Nanobody mutations against a RelE/ParE family toxin

The target was a RelE/ParE family toxin from a type II toxin-antitoxin system of the Terrabacteria group, possibly a single domain of the protein. The site was a mostly helical surface near its N-terminus.

Target sequence: MIVPKSVARDLKKLPRGDIARLFGTLESLASDPRPPGCVKLKTKDLGEYRVRVGSYRILYDIDDGELAVAIIAVKRRAEDTYKK

Starting nanobody: EVKLVESGGGLVQPGGSLRLSCAASGSGTRTFTTGWYRQTPGKQRDLVADIFLGIDPNYGDSVKGRFTISRDNTKNTVYLQMNSLKPEDTAVYYCYGTGSDGRDYWGQGTQVTVSS

Here is the predicted structure of the unmutated complex.
């Protein structure tokens, strides 16, 4: 699994409970890159796949040839800005 | 639960090197920050080094440039390479980890003694 330093720095800023949940999902992606609930994105500008974790989404690419997952971004879901 | 086990401590001459290992074991829980604190008798534990997600290290000022922390993700093990050791590095070194369950875990400690 490849996690850019910029993503690691963004994760450090989050509440500790959110980091723990996101980390659990990141570790799971390393062994199962297409879990139930993953979504293949039609536009590749934001990565090939997305999974949701609480109020966050993880954007990532899968390299089946190298058996690797590359994390692109961890973003807060749009609902946090619109409140439901 | 996570169990952290340190190894690699011992007696070494000034200017020498040691490599500490911290192996994490336990069902279902992994650590996202792992590292070492050290303590001399009568003093507080001081941060030596930690590493976030196995990729983003942080060092105490007194060890920068001499110590290197790294993680072997395949073995769930974190290493501390200690070079250019000084008598003031003498301490009990404790492995420390923050788990995916949000809890803190500590190892039993390993003694490092730097003396001629």
């Amino acid at each position: 699994m490849i996690v850019p330093k910029s993503v690691a720095r963004d994760l450090k800023k989050l509440p500790r409970g959110d980091i723990a949940r996101l980390f659990g999902t990141l570790e799971s992606l390393a062994s199962d890159p297409r879990p139930p609930g993953c979504v293949k994105l039609k536009t590749k500008d934001l990565g090939e796949y997305r999974v949701r974790v609480g109020s966050y989404r993880i954007l990532y690419d899968i390299d089946d040839g190298e058996l690797a997952v590359a994390i692109i971004a961890v973003k807060r879901r749009a609902e946090d800005t619109y409140k439901k | 639960e996570v169990k952290l086990v340190e190894s690699g401590g011992g007696l070494v001459q000034p200017g020498g090197s040691l490599r500490l290992s911290c192996a994490a074991s336990g069902s279902g829980t992994r650590t996202f920050t792992t590292g070492w604190y050290r303590q001399t008798p009568g003093k507080q534990r001081d941060l030596v080094a930690d590493i976030f997600l196995g990729i983003d290290p942080n060092y105490g000022d007194s060890v920068k440039g001499r110590f290197t922390i790294s993680r072997d993700n395949t073995k769930n093990t974190v290493y501390l390479q200690m070079n250019s050791l000084k008598p003031e590095d003498t301490a009990v070194y404790y492995c420390y980890g923050t788990g995916s369950d949000g809890r803190d875990y500590w190892g039993q400690g390993t003694q490092v003694t730097v003396s001629s």

On the target, the site comprised nonpolar V3, A8, L11, I19, A20 and F23, basic K5, R9, K12 and R16, acidic E27, and G17 and G24. Numbering runs sequentially along each chain rather than by an antibody scheme, and all mutations were in the binder. Every structure and outcome here was computed, with no experimental check.

The first mutant combined F52→Y, T98→S and G102→E. In CDR2, F52 had packed against target A8, L11, K12 and I19; in CDR3, T98 had grazed target R16 and the G102 backbone had hydrogen-bonded to it. With these mutations, the binder was predicted to hold the target less firmly. No reliable pose emerged. A hydroxyl may be unwelcome in the largely nonpolar surroundings of position 52, but the mutations were not separated.

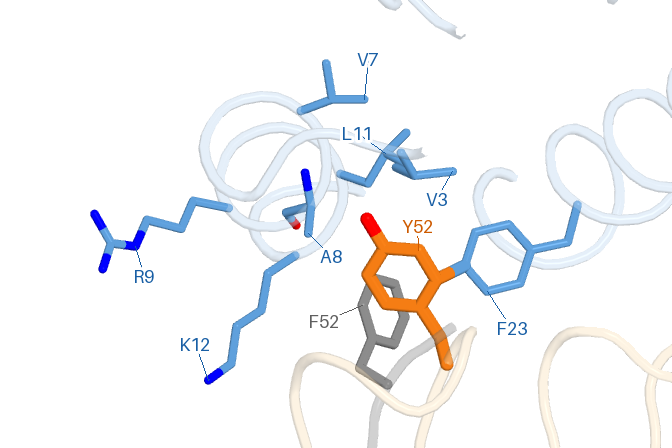
F52→Y near target A8, L11, K12 and F23, with the old side chain gray, the new one orange and target residues blue. Only one of the repeated predictions is pictured each time, with dashes for its possible hydrogen bonds; some don't hold up in repeat predictions, and the text doesn't count them.

The next mutant carried only F52→T, removing the ring that lay against target A8, L11, K12 and I19. The prediction was that this weakened binding. Again the binder had no convincing placement. Threonine is small and polar, and probably could not cover the surface that phenylalanine had.

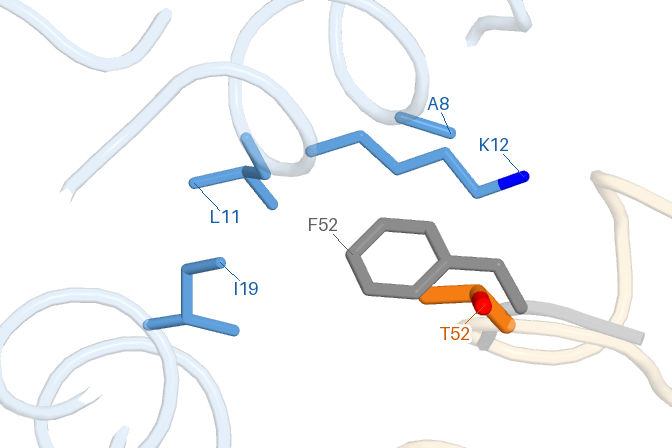
F52→T beside target A8, L11, K12 and I19.

T31→F replaced a CDR1 residue that only brushed target F23. This mutant was modelled as binding more tightly and became the best design so far. F31 still only brushed F23, so its own contacts did not explain the gain. Elsewhere, binder D56 gained a salt bridge to target R9 and G102 lost its hydrogen bond to R16, suggesting a small shift in the binder's seating.

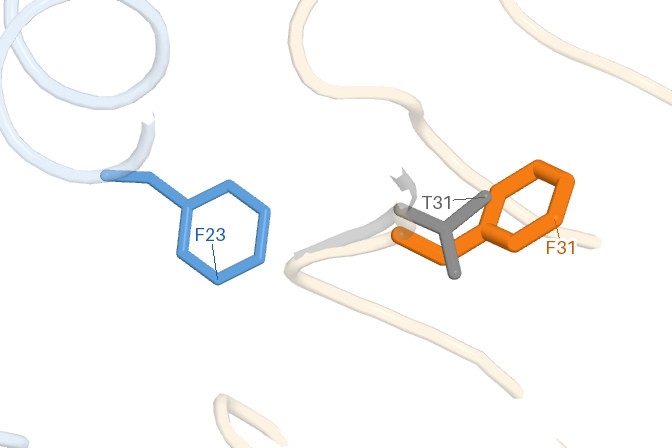
T31→F beside target F23.

F32→W and S100→T came together on that design. F32 had covered target I19, A20 and F23, and S100 had also rested on F23. The predicted interaction was severely undermined, and no dependable pose remained. Tryptophan may have been too bulky here, although the added methyl at 100 could also have interfered.

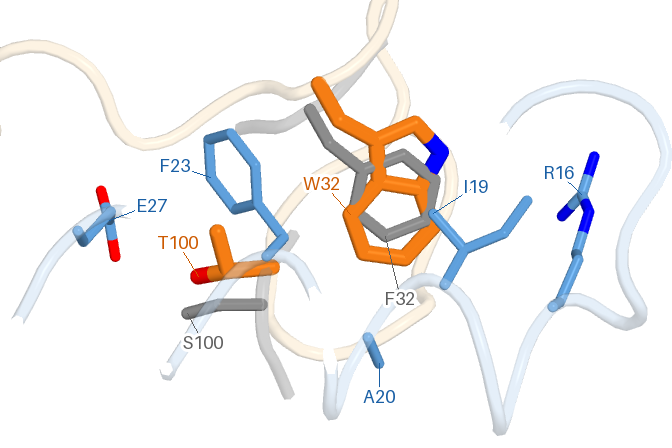
F32→W and S100→T near target I19, A20 and F23.

Another mutant paired F32→Y, at the ring over target I19, A20 and F23, with D56→I, at a CDR2 residue salt-bridged to target R9 and K12. The binder was predicted to grip more firmly, and both mutations were carried forward. Y32 kept the old ring's contacts, while I56 packed against target K5, A8 and R9. Binder I55 also reached K5, and T98 eased away from R16. Lysine and arginine have long nonpolar stems, so packing against them may have compensated for the lost salt bridges, though neither mutation could be credited alone.

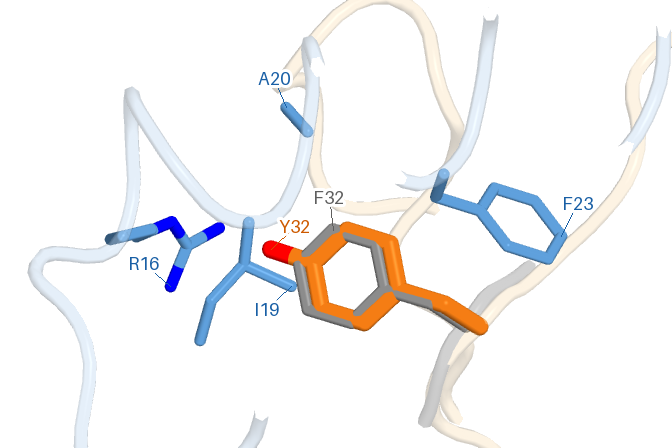
F32→Y near target R16, I19, A20 and F23.

R30→N, T98→R and G102→D followed. R30 had packed on target F23 and formed a salt bridge with E27; T98 and G102 had lightly touched target R16, and G102 also A20. Binding was expected to strengthen, making this the best design so far. N30 packed on F23 and E27 and hydrogen-bonded to E27. D102 formed a salt bridge with R16 and packed on A20, while R98 lay against R16 despite their like charges. Binder S100 loosened its contact with F23. Nearby binder acids D102 and D104 may have offset the repulsion between the arginines, but each mutation's share was unresolved.

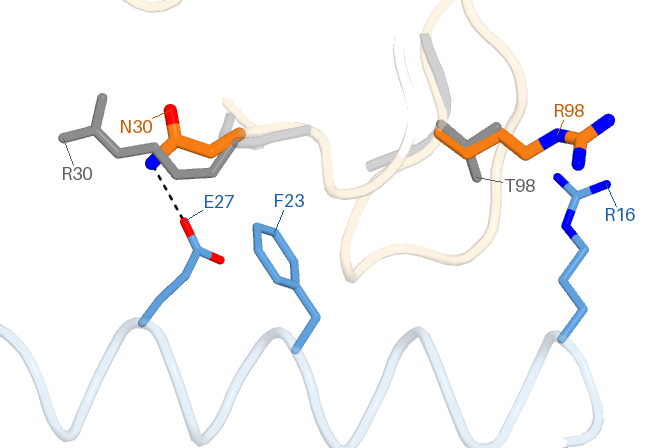
R30→N and T98→R with target R16, F23 and E27.

S100→D changed a serine that now skimmed target A20, F23, G24 and E27. In the model, this mutant bound about as tightly as the best design so far, and it was not kept. D100 packed on F23 but formed no salt bridge, so its charge apparently had little to offer.

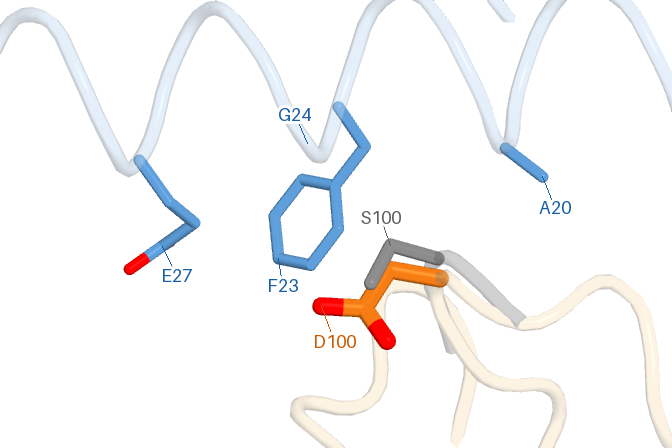
S100→D near target A20, F23, G24 and E27.

N58→T was tried with D102→G. N58 had no steady target contact, whereas D102 had its salt bridge to target R16 and packing on A20. The predicted interaction was essentially undisturbed, and neither mutation was adopted. T58 grazed target K12, G102 grazed R16 and A20, and binder S100 settled back onto F23. The D102 salt bridge thus seemed dispensable in this setting, perhaps because D104 also paired with R16.

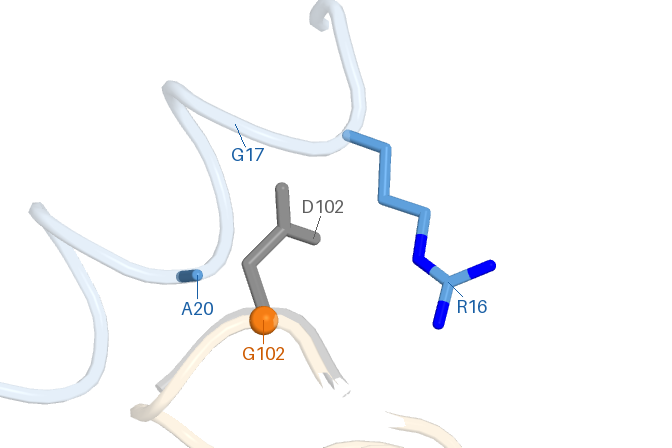
D102→G near target R16, G17 and A20.

Y32→T and I56→V shortened the side chains that covered target I19, A20 and F23 and target A8 and R9, respectively. With both, the binder was predicted to hold on far less firmly. Its position could not be established. Losing a whole ring seemed a likelier cause than losing one carbon at 56, but either could have contributed.

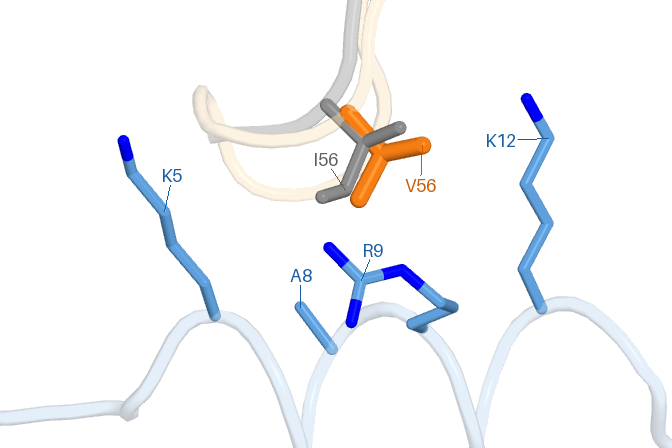
I56→V near target K5, A8, R9 and K12.

The next mutant carried F31→A, Y32→E and R103→L. F31 and R103 had made glancing contact with target F23 and R16, respectively, while Y32 sat on I19, A20 and F23. Modelling suggested much weaker binding, with no trustworthy pose. Glutamate would put a charge against nonpolar surface, a plausible cause, though the mutant also gave up the earlier gain from F31.

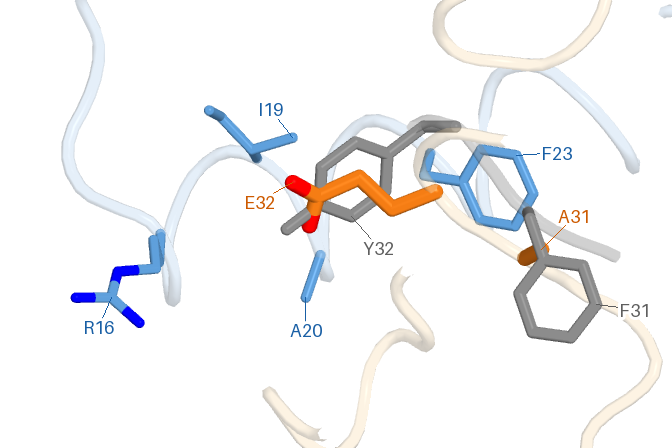
Y32→E and F31→A near target I19, A20 and F23.

L53→T, S100→Y and R103→Q were combined. L53 had packed on target A8 and F23, S100 had skimmed the area around F23, and R103 had brushed R16. This mutant was predicted to bind more loosely. T53 kept F23 but lost A8, Y100 packed on F23, and Q103 still brushed R16. Binder N30 also lost its packing on F23 and E27, and I55 lost A8. The shorter residue at 53 or the bulk at 100 may have displaced these neighbouring contacts.

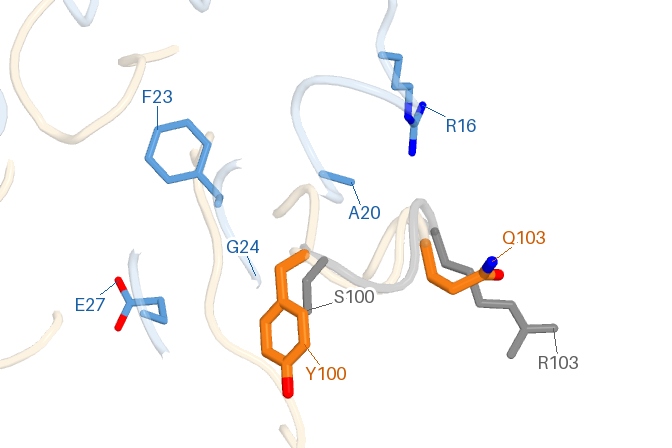
S100→Y and R103→Q near target R16, A20, F23 and E27.

Y32→F and D102→G restored starting residues in place of the tyrosine on target I19, A20 and F23 and the aspartate paired with R16. The computed interaction was badly undermined, leaving no credible pose. Since D102→G had been tolerated alongside N58→T, suspicion fell on the missing hydroxyl or on the combination. Earlier designs had docked with both F32 and G102, so the effect probably depended on the surrounding mutations.

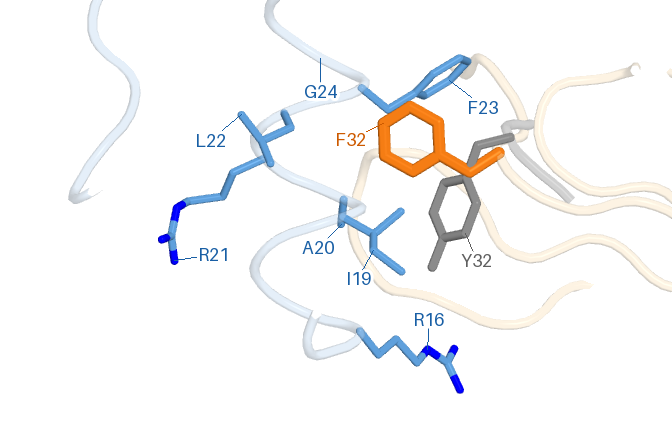
Y32→F, laid onto the earlier design's pose, near target R16, I19, A20 and F23.

Y32→F was then combined with F31→L and I55→V. Besides the Y32 contacts, this involved the light touch of F31 on target F23 and the packing of I55 on target V3, K5 and A8. The predicted hold was less firm. L31 and F32 reproduced their predecessors' contacts, but V55 retained only K5. Valine's shorter reach offered one explanation, and the result was also consistent with a preference for tyrosine at 32.

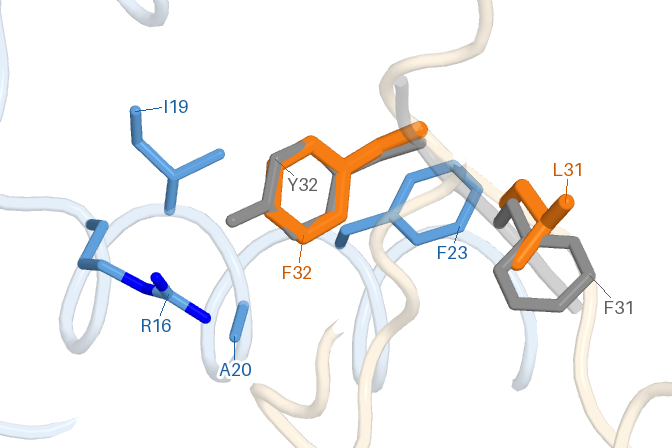
Y32→F and F31→L near target I19, A20 and F23.

F52→V and S100→G trimmed the ring on target A8, L11, K12 and I19 and the serine near F23. Binding was expected to weaken sharply, and the model found no settled arrangement. Together with F52→T alone, this suggested that position 52 needed size as well as nonpolar character, although glycine could also have loosened CDR3.

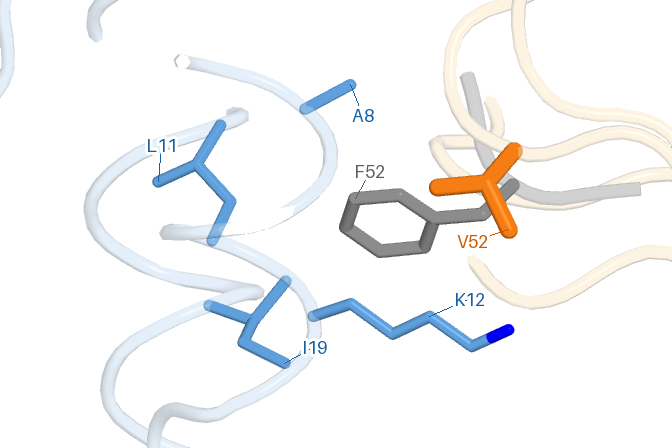
F52→V beside target A8, L11, K12 and I19.

F31→M, Y32→I and S100→D altered residues around target F23, which Y32 packed on, along with I19 and A20, and the others only grazed. This mutant was modelled as binding far more loosely and had no reliable pose. S100→D alone had been neutral, which pointed to the CDR1 mutations. A branched isoleucine may be a poor substitute for a flat ring.

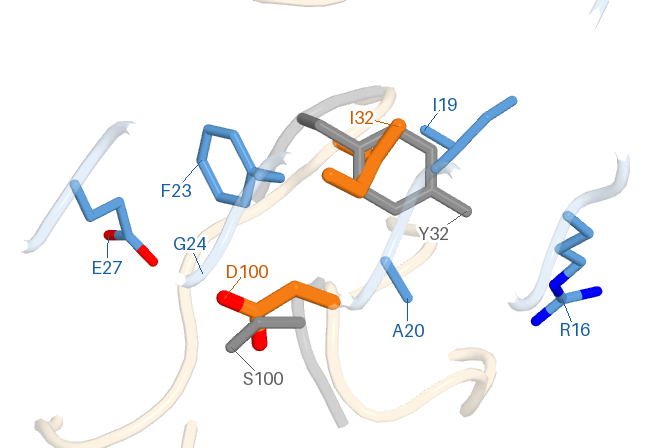
Y32→I and S100→D, laid onto the earlier design's pose, near target I19, A20, F23 and E27.

I56→F enlarged the side chain resting on target A8 and R9. The predicted interaction was weakened. F56 spread across target K5, A8, R9 and K12, but binder I55 lost V3 and A8. The ring probably gained its contacts at its neighbour's expense.

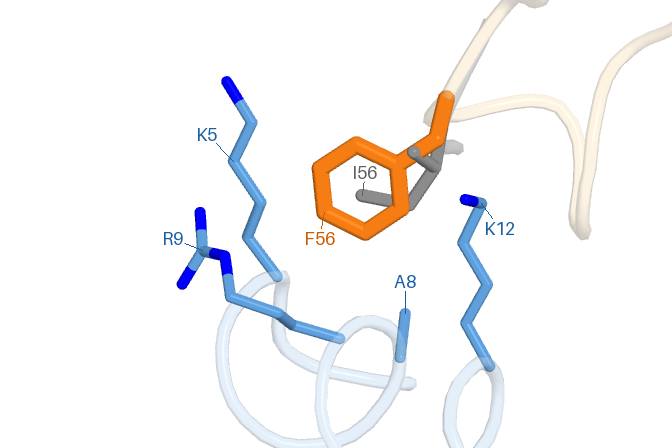
I56→F near target K5, A8, R9 and K12.

D104→T replaced a CDR3 aspartate salt-bridged to target R16. With it, the binder was predicted to hold the target about as firmly, and the mutation was not kept. T104 hydrogen-bonded to R16, which may have sufficed with D102 still supplying a negative charge.

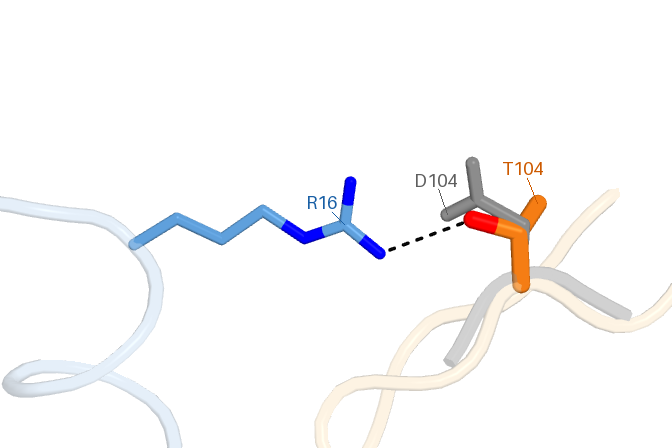
D104→T beside target R16.

The best design overall carried R30→N, T31→F, F32→Y, D56→I, T98→R and G102→D. It was predicted to bind far better than the starting nanobody, with moderate confidence in the modelled interface.

Final sequence: EVKLVESGGGLVQPGGSLRLSCAASGSGTNFYTTGWYRQTPGKQRDLVADIFLGIIPNYGDSVKGRFTISRDNTKNTVYLQMNSLKPEDTAVYYCYGRGSDDRDYWGQGTQVTVSS

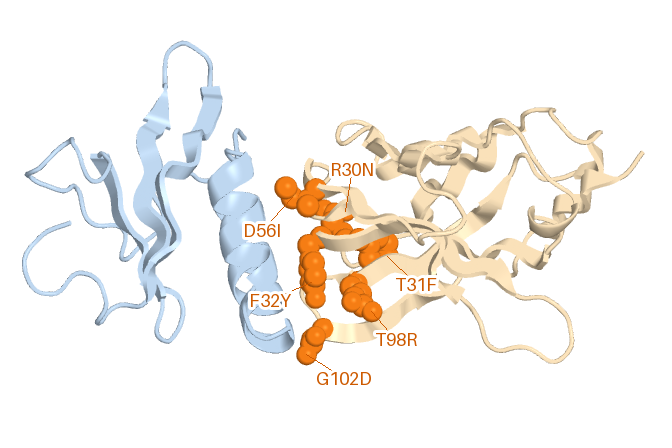
The whole final complex, with the target pale blue, the binder pale orange and side chains that differ from the start as orange spheres.

The predictions favored two aromatic anchors on the binder: phenylalanine at 52 against target A8, L11, K12 and I19, and tyrosine at 32 against target I19, A20 and F23. Around them, they favored L53, I55 and I56, medium-sized aliphatic residues covering target V3, K5, A8, R9 and F23. Phenylalanine at 31 helped despite little direct contact, and asparagine at 30 provided a polar partner for target E27. Target R16 was met by binder R98, D102 and D104, and either acid appeared replaceable while the other remained. The changes to avoid, judging mostly from combined mutations, were replacing F52, putting tryptophan or a nonaromatic residue at 32, shortening 53 or 55, and crowding 56 with a ring.